The target is the Blr1672 protein from Nitrobacteraceae.

Target sequence: MSLVALARCCPTWADFRPVHAFEAQVDVVATRSSGAFTRVFELRVVQVADQIAVFERPVGGTLPACCPERHINPDGSFCIGLRAGDGITGASATAWWEKLHVFILCQETAAEAGFWPGEAQLSHGEAAEIELAAERAADQLGLQSVYREAVAFGSGPIASGLAKINQKTGMLRNGRSACICGRTDRHRRPLLRRECHRCGQGCPVVLEHWRRIKVAEYWRGLRGQACCGTMRECPLKKAGPTDGTAISRGTGA

Starting nanobody (VHH), numbered sequentially like the target: QVQLVESGGGMVQPGGSLRLSCAASGFTVIIYSMSWVRRAPGKGPEWVSYIKLLSGSTLYADSVKGRFTISRDNAKNTLYLQMNSLKPEDTALYYCARRENGYFIKYYWGQGTQVTVSS

This is the structural model for those sequences.
């Protein structure tokens, strides 16, 4: 029971008030590195299936109702970390609270400075988990920098390898060909695409293909969403309200 | 187009077994976390089990732990629920579900398959 675990591990800076078995109201005051306190953040925590979601109470009250760059999903839920709300137990509940604290501090920085603090951003939505898996797979092959190039610039051997993906199946074509990972079997023969378990499930090219599918899905789901206006750089500014409607005079085509 | 089609339901005696299938089209199952959810007569939805995207880590409701097994076949793009030691309280309409990317509480659902456990 994920909400029970969260209540049991509730820190002194949060006030956890159950509404019923699958929902609680939570008020949070975070502490900055200076020792100063933030304002009170009025939140709603909901369990759906095995997952915990966090929303501002109400959605859009003091934070944006949706902002990819502030990690607020289209339904108003917070992305406080990669799959942070999945399968909360007693062992993971404390880490969840710590991620929420960091998220609140990041929201304050974003409001004040117009950028999201921290390291290079992962892909939005479910693509982030795939990105991490692809990076791990590439690192095991000594190709970590090559993978970062594929993500950042769309270039290099991993990006070029996307041409070998069957568009209908999402898997590498020509299973009798040598795997692009370059690994060999115990007899020093090249692993074949059909025979290399890492190519089928841990191949950086297949994983990058899947990441790109999830990225496209994420932005397609945001079609028509207005930019919140609080961030210095936001892909929704580039998309604009007019991006999906095309010029009405384009009927001659 | 996203489509989920459940099958494998039916009538079975207490203690019996059934295997439910969920054929997915329009998306690749391995890159989505998938769930089984059931709705008993006169009751709201109850989460049954979950399989995590990529890793395939699984979770089960306490009421089905040790009796039910969720799995997927990525080559067939299909999700399964093996149900053993069935009890009358397992009688429900069973759905497979996929969460919409970028949403927490919005799901795509199949039509459901009926499981009836009675002597």
């Amino acid at each position: 029971m994920s909400l029970v675990a969260l209540a049991r591990c509730c820190p002194t800076w949060a006030d956890f008030r159950p509404v019923h078995a699958f929902e609680a109201q939570v008020d949070v005051v975070a502490t900055r590195s200076s020792g100063a306190f933030t304002r009170v953040f009025e939140l709603r925590v909901v369990q759906v299936a095995d997952q915990i979601a966090v929303f501002e109470r109400p959605v859009g009250g003091t934070l944006p109702a949706c902002c990819p760059e502030r990690h607020i999903n289209p339904d108003g839920s917070f992305c406080i970390g990669l799959r942070a709300g999945d399968g909360i137990t007693g062992a993971s509940a404390t880490a969840w609270w710590e991620k929420l604290h960091v998220f609140i501090l990041c929201q304050e920085t974003a409001a004040e400075a117009g950028f999201w603090p921290g390291e290079a951003q992962l892909s939005h939505g479910e693509a982030a988990e795939i990105e991490l898996a692809a990076e791990r797979a590439a690192d095991q092959l000594g190709l970590q920098s090559v993978y970062r190039e594929a993500v950042a610039f769309g270039s290099g051997p991993i990006a070029s390898g996307l041409a070998k993906i069957n568009q209908k199946t999402g898997m590498l074509r020509n299973g009798r060909s040598a795997c692009i990972c370059g690994r060999t079997d115990r007899h020093r023969r090249p692993l074949l695409r059909r025979e290399c378990h890492r190519c089928g499930q841990g191949c950086p090219v297949v994983l990058e293909h899947w990441r790109r599918i999830k990225v496209a899905e994420y932005w397609r789901g945001l079609r028509g969403q207005a930019c919140c206006g609080t961030m210095r750089e936001c892909p929704l500014k580039k998309a604009g309200p007019t991006d999906g409607t095309a010029i009405s005079r384009g009927t001659g085509a | 187009q996203v489509q989920l089609v459940e099958s494998g339901g039916g009538m079975v005696q207490p203690g019996g077994s059934l295997r439910l299938s969920c054929a997915a089209s329009g998306f690749t199952v391995i890159i989505y976390s998938m769930s089984w959810v059931r709705r008993a007569p006169g009751k709201g939805p109850e989460w049954v089990s979950y399989i995590k995207l990529l890793s395939g880590s699984t979770l089960y409701a306490d009421s089905v732990k040790g009796r039910f097994t969720i799995s997927r076949d990525n080559a067939k793009n299909t999700l399964y629920l093996q149900m053993n030691s069935l009890k009358p309280e397992d009688t429900a309409l069973y759905y497979c579900a996929r969460r919409e990317n970028g949403y927490f509480i919005k799901y795509y659902w199949g039509q459901g398959t009926q499981v009836t456990v009675s002597s």

All structures and effects on binding described here were computed, and none has been tested by experiment.

## Design 1: L54K, F104L

In the starting binder, Leu54 of CDR2 lay against the target's Ile130, Leu207 and Trp210. Phe104 of CDR3 rested on target Gln51, Ile52 and Ala53, with a backbone hydrogen bond to Asp75. Mutating both gave a design that ranked far worse than the start. No reliable binding pose emerged, perhaps because lysine put a charge on a hydrophobic patch while leucine supplied less surface than the ring.

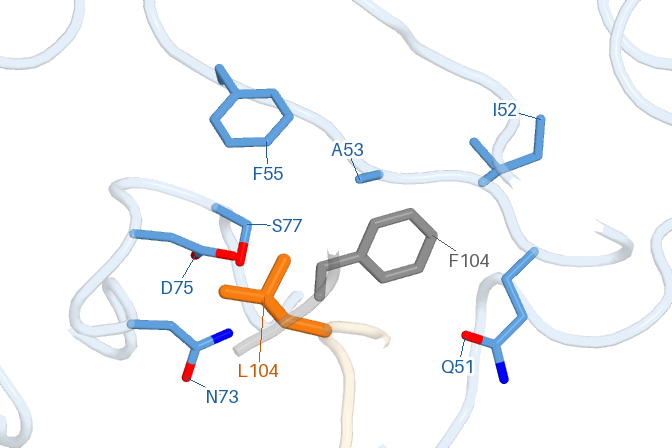
F104L overlaid on the earlier pose near target Gln51, Ile52 and Ala53, with the old side chain gray, the new one orange and target residues blue. Here and below, any dashes link polar atoms that lie close in one sampled model; the text follows the consensus of the predictions, so the two can differ.

## Design 2: I30V, Y107V

Binder Ile30 in CDR1 touched target Trp210, and binder Tyr107 in CDR3 touched target Val48. With valine at both positions, the design ranked worse than the start. Val30 still reached the tryptophan, but Val107 had no stable partner. The binder shifted, losing the contact of Tyr50 with target Asp50 and the salt bridge from Arg99 to target Glu126. The smaller side chains may have supported the original orientation less well.

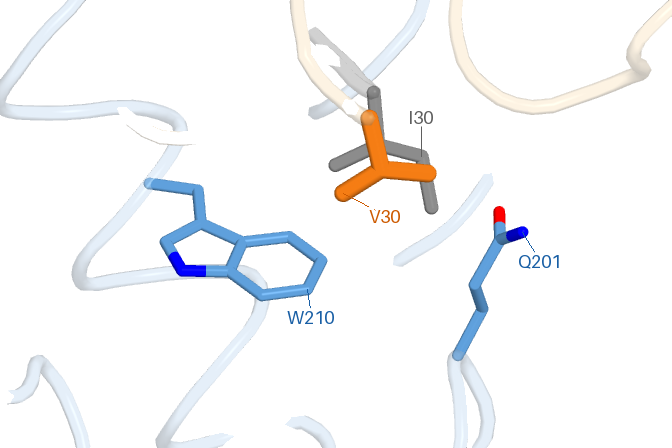
I30V beside target Gln201 and Trp210.

## Design 3: Y32K, Y50R

Tyr32 of CDR1 lay against target Lys214 and Glu217, hydrogen bonding to the latter, while Tyr50 of CDR2 leaned on target Asp50. The two mutations were predicted to be very harmful, and the binder could not be placed with confidence. Although both new positive charges had an acidic neighbor, Lys32 may have been repelled by target Lys214, and arginine may have packed less well than a ring.

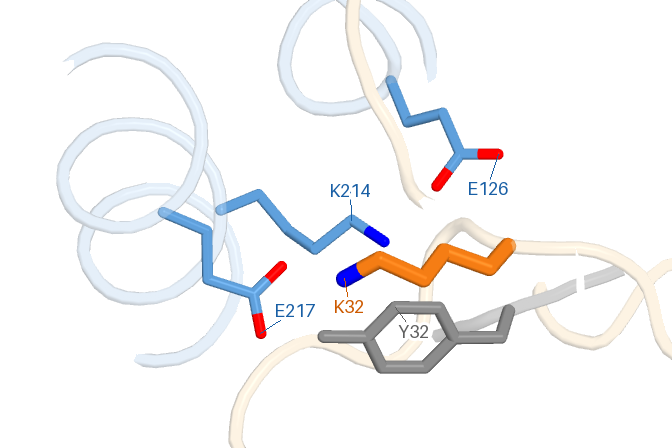
Y32K overlaid on the earlier pose, with target Glu126, Lys214 and Glu217.

## Design 4: L54W, N101W, F104M

Binder Leu54 occupied the hydrophobic patch around target Trp210, and binder Phe104 covered the target strand from Gln51 to Ala53. Asn101 of CDR3 touched target Glu126 and hydrogen bonded to the backbone of Lys214. This design ranked worse than the start. Trp101 found target Gln51 and Cys79, but Trp54 lost target Ile130, and Met104 touched only target Asp75. The added bulk apparently did not repay the lost fit.

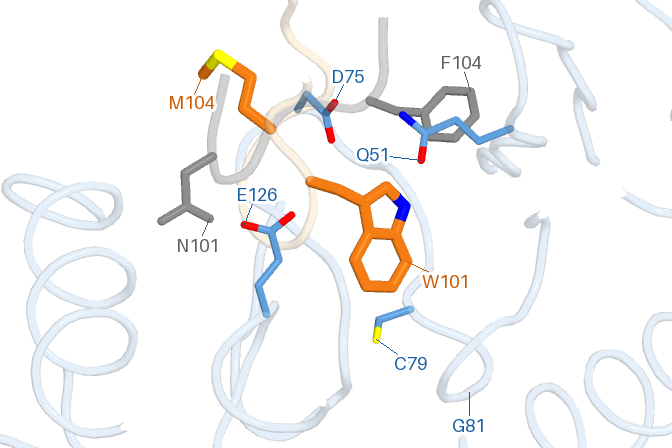
N101W and F104M near target Gln51, Asp75, Cys79 and Glu126, with the old binder overlaid on the new pose.

## Design 5: Y32N, Y50F

Binder Tyr32, which contacted target Lys214 and Glu217, became a small amide, and binder Tyr50, beside target Asp50, lost its hydroxyl. The result ranked better and became the best design so far. Asn32 hydrogen bonded to target Lys214, while Phe50 only grazed target Gln51. Binder Arg98 gained a salt bridge to target Glu217, despite nearing the positive Lys214, and binder Arg99 lost its bridge to target Glu126. The smaller residue at 32 may have allowed this rearrangement, though neither mutation was tested alone.

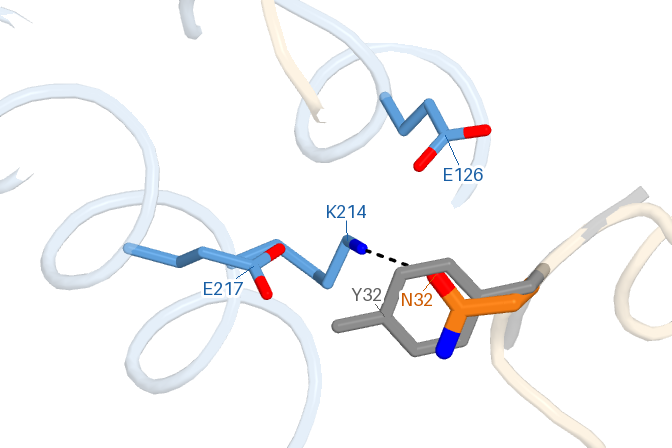
Y32N among target Glu126, Lys214 and Glu217.

## Design 6: N101F, G102S, F104M

In the binder's CDR3, Asn101 now hydrogen bonded to the target backbone at Glu126 and Lys214, Gly102 skimmed the target's Asp75 loop and Tyr218, and Phe104 had added target Val48 to its contacts. Changing all three was predicted to be harmful. Ser102 met target Tyr218, but Phe101 made no lasting contact, and Met104 lost target Val48 and Ile52. Missing hydrogen bonds and thinner packing probably outweighed the gain.

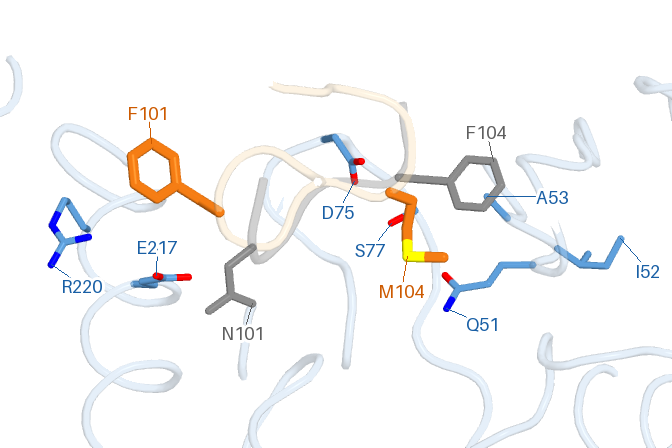
F104M and N101F with target Gln51, Ile52, Ala53, Asp75 and Glu217.

## Design 7: L54G, R98Y, R99K

Binder Leu54 sat on target Ile130 and Trp210. In CDR3, Arg98 paired with target Glu217, and Arg99 brushed target Gln51 and Glu126. The triple mutant ranked far worse than the best design so far and had no dependable pose. Glycine removed a hydrophobic side chain and tyrosine could not form the salt bridge, so either loss might have contributed.

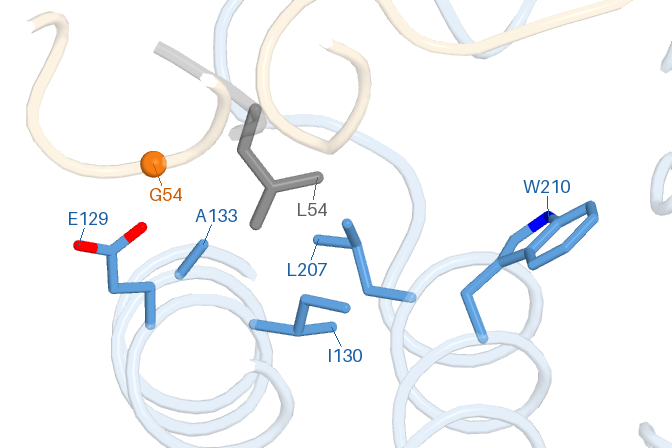
L54G facing target Ile130, Leu207 and Trp210.

## Design 8: I30N, F104H

Two nonpolar binder residues became more polar: Ile30, which touched target Trp210, and Phe104, which covered target Val48 and Gln51 through Ala53. The pair was predicted to be very harmful. The complex was too uncertain to read contacts from, but polar groups are costly to bury without hydrogen bond partners, which could explain the result.

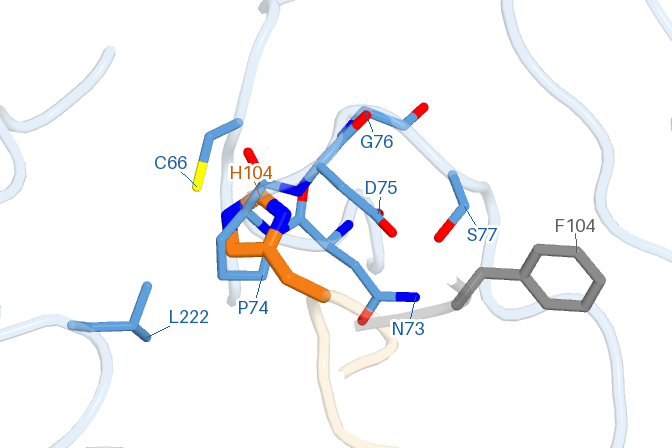
F104H overlaid on the earlier pose, near target Asn73, Pro74 and Asp75.

## Design 9: K52S, N101E

Lys52 of CDR2 formed salt bridges with target Asp86 and Glu129, and binder Asn101 linked the target backbone at Glu126 and Lys214. Together the mutations were predicted to be harmless, ranking about level with the best design so far, and were not kept. In a shifted pose, Ser52 had no stable contact, while Glu101 made a backbone hydrogen bond to target Glu126 despite their like charges. The lysine's salt bridges may have been worth little, as is common near solvent.

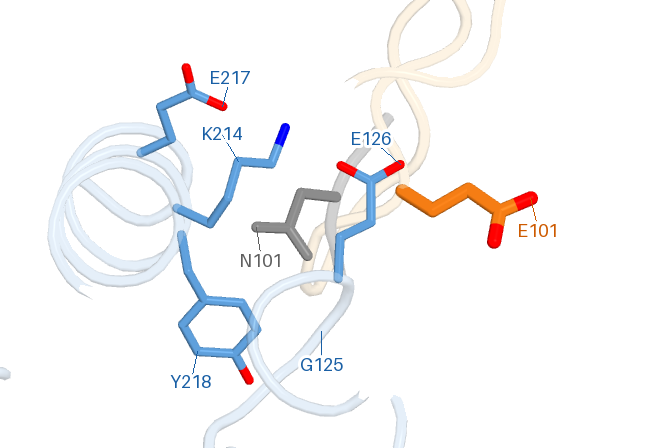
N101E beside target Gly125, Glu126 and Lys214.

## Design 10: N32D, Y103S

Binder Asn32 hydrogen bonded to target Lys214, and Tyr103 of CDR3 lay over target Pro74 and Asp75. Their replacement ranked far worse, leaving no trustworthy pose. Serine probably could not cover the proline as an aromatic ring does, and Asp32 may have brought negative charge too near target Glu126 and Glu217.

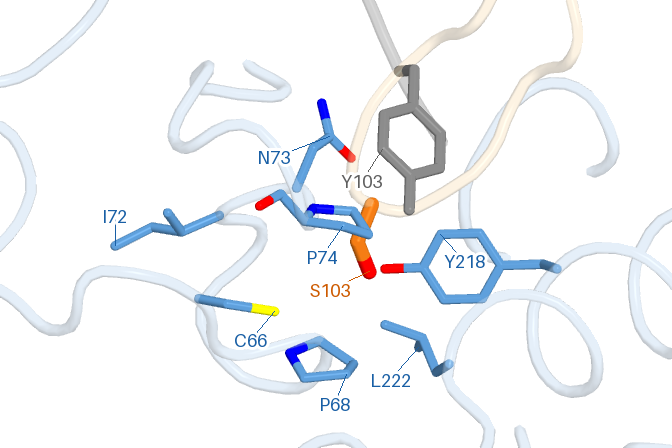
Y103S overlaid on the earlier pose, with target Asn73, Pro74 and Tyr218.

## Design 11: I30P, F50L

Binder Ile30 rested on target Trp210, whereas binder Phe50 made only glancing contact with target Gln51. These mutations were predicted to be very harmful. No convincing complex was obtained. Proline restricts the backbone and might have distorted CDR1, and the ring at 50 may have mattered more than its light contact suggested.

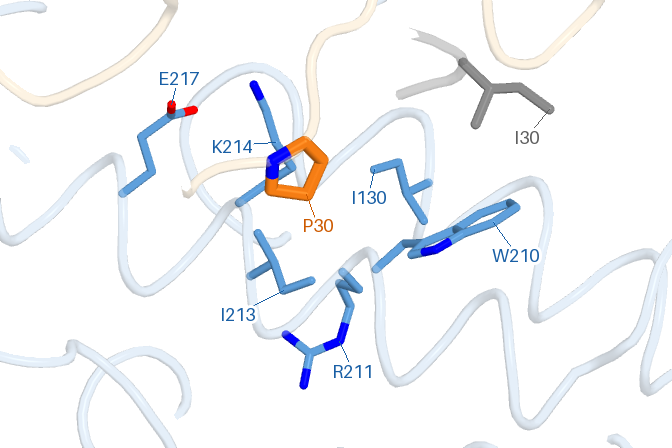
I30P overlaid on the earlier pose, near target Trp210, Ile213 and Lys214.

## Design 12: F50Y, I105L

Binder Phe50, at the edge of target Gln51, returned to tyrosine. Ile105 of CDR3, whose backbone hydrogen bonded to target Asp75, became leucine. This design ranked better, and both mutations were carried forward. Tyr50 lay against target Asp50 and hydrogen bonded to Gln51, while Leu105 only brushed target Val48 and Asp75. The restored hydroxyl was a plausible contributor, though its effect could not be separated from that of I105L.

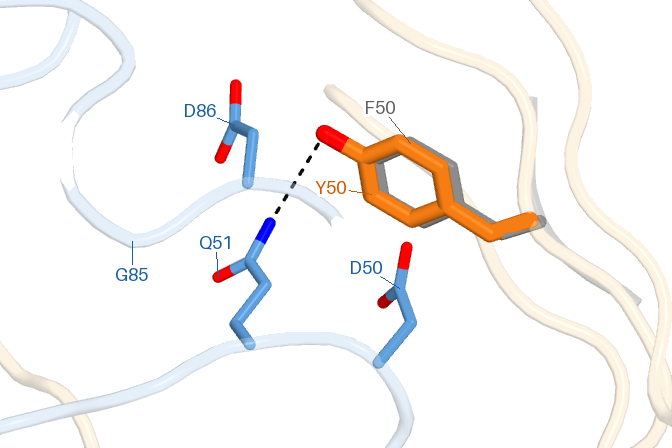
F50Y beside target Asp50 and Gln51.

## Design 13: I30V, N32L

In the binder's CDR1, Ile30 still touched target Trp210 and Asn32 still bonded to target Lys214. The double mutant ranked far worse than the best design so far. The binder moved, bringing Val30 to target His197 and Leu32 against target Glu126, Ile130 and Lys214. Binder Ile31 lost its packing on target Ile130, Ile213 and Lys214, suggesting that the new contacts had displaced better ones.

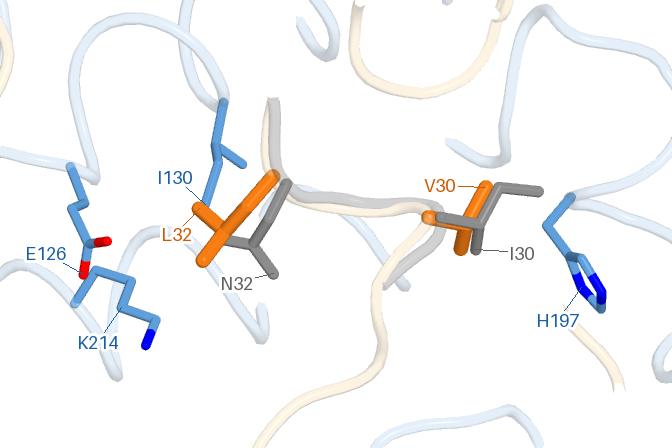
N32L and I30V with target Glu126, Ile130, His197 and Lys214, the old binder overlaid on the new pose.

## Design 14: T28I, S33E, K52S

Thr28 and Ser33 of CDR1 had no stable target contacts. Binder Lys52 paired with target Asp86 and touched Glu129, but also sat near the target's positive Arg83. The three mutations were predicted to be helpful and were kept. Ile28 grazed target Trp210 and its surroundings, Ser52 lightly met target Arg83, and Glu33 lay close to the like charge of target Glu126. Relief of repulsion from Arg83 may have helped, but the contacts did not clearly explain the gain.

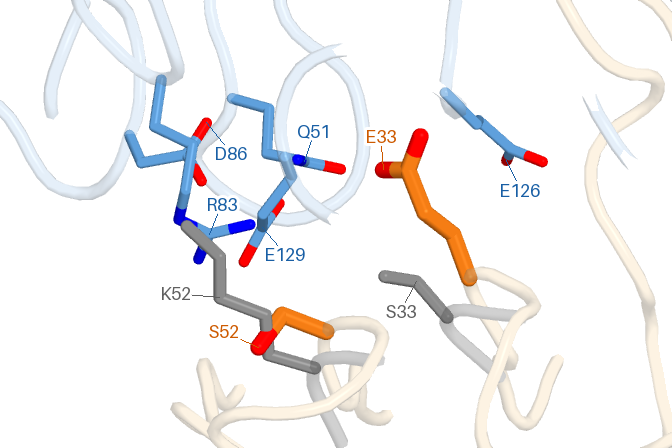
K52S and S33E among target Arg83, Asp86, Glu126 and Glu129.

## Design 15: E33A, N101E, F104P

Binder Glu33 sat near target Glu126, and binder Asn101 hydrogen bonded to target Glu126, Lys214 and Glu217. The strand contacts of binder Phe104 now extended to target Val46 and Phe55. Mutating all three was predicted to be very harmful. The pose shifted, Ala33 and Pro104 had no lasting contacts, and Glu101 pressed against the negative target Glu126. Since N101E had been tolerated alongside K52S, suspicion fell mainly on proline, which lacks both the aromatic ring and a backbone NH.

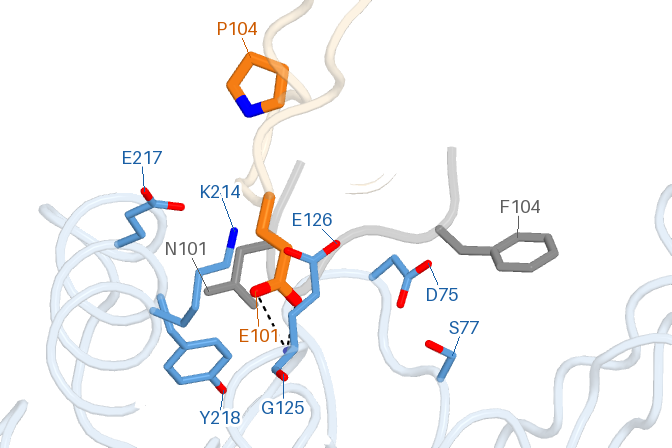
N101E and F104P with target Asp75, Gly125, Glu126 and Glu217.

## Design 16: I31Y, Y50D, G102A

Binder Ile31 nestled among target Ile130, Trp210 and Lys214. Binder Tyr50 hydrogen bonded to target Gln51 and Arg83, and binder Gly102 skimmed the target's Asp75 loop. This design ranked far worse. In an altered pose, Tyr31 kept target Trp210 and a backbone hydrogen bond to Lys214 but lost Ile130, while the binder's Asp50 and Ala102 found no steady partners. Tyrosine may have been too large at 31, and aspartate too short and acidic at 50.

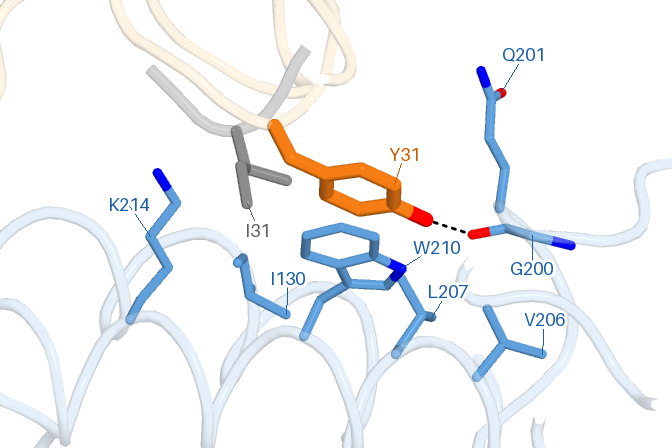
I31Y near target Ile130, Trp210 and Lys214.

## Design 17: L54K, S55R

In CDR2, Leu54 contacted target Ile130, Gln201, Leu207 and Trp210, and its neighbor Ser55 just reached target Glu129. Making both positive was predicted to be very harmful, and the binder's placement became uncertain. As in the first design, lysine probably suited the hydrophobic patch poorly.

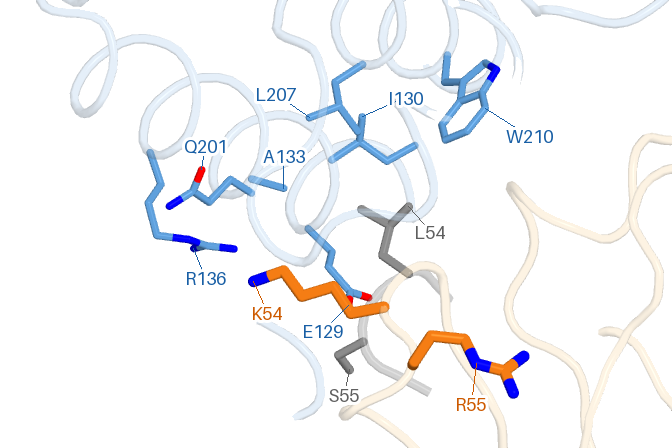
L54K and S55R with target Glu129, Ile130, Leu207 and Trp210.

## The final design and what the target favors

Design 14 was the best overall and ranked far better than the start, with a confidently predicted interface. It carried T28I, Y32N, S33E, K52S and I105L, position 50 having returned to tyrosine.

Final sequence: QVQLVESGGGMVQPGGSLRLSCAASGFIVIINEMSWVRRAPGKGPEWVSYISLLSGSTLYADSVKGRFTISRDNAKNTLYLQMNSLKPEDTALYYCARRENGYFLKYYWGQGTQVTVSS

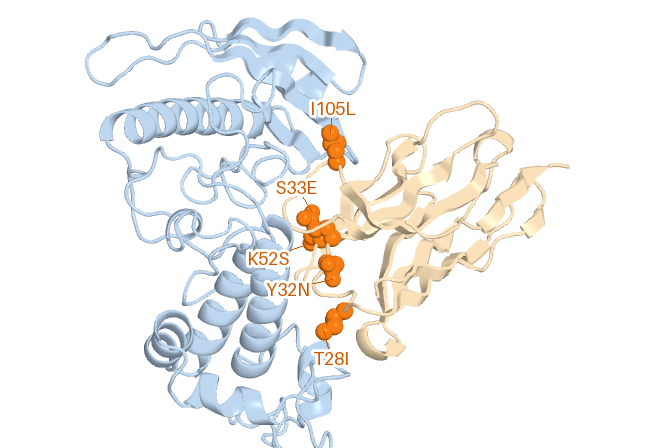
The final complex, with the target pale blue, the binder pale orange and side chains that differ from the start as orange spheres.

The predictions favored a binder that covered two largely hydrophobic regions. Its aliphatic Ile30, Ile31, Leu53 and Leu54 met the target helices around Ile130 and Trp210. Its aromatic Phe104 covered the target strands around Val48 and Ala53 and made a backbone hydrogen bond to Asp75, while binder Tyr103 lay on target Pro74.

The favored polar contacts came from small neutral amides at binder positions 32 and 101, near target Lys214, and from binder Arg98 paired with target Glu217. Binder position 50 did best with an aromatic ring, while position 52 did not need its charge.

Because mutations always came in groups, these preferences remain inferences. The predictions argued against charge or large size changes at binder position 54, replacing the isoleucines at 30 and 31, adding bulky rings at 101, and removing the rings at 50, 103 and especially 104.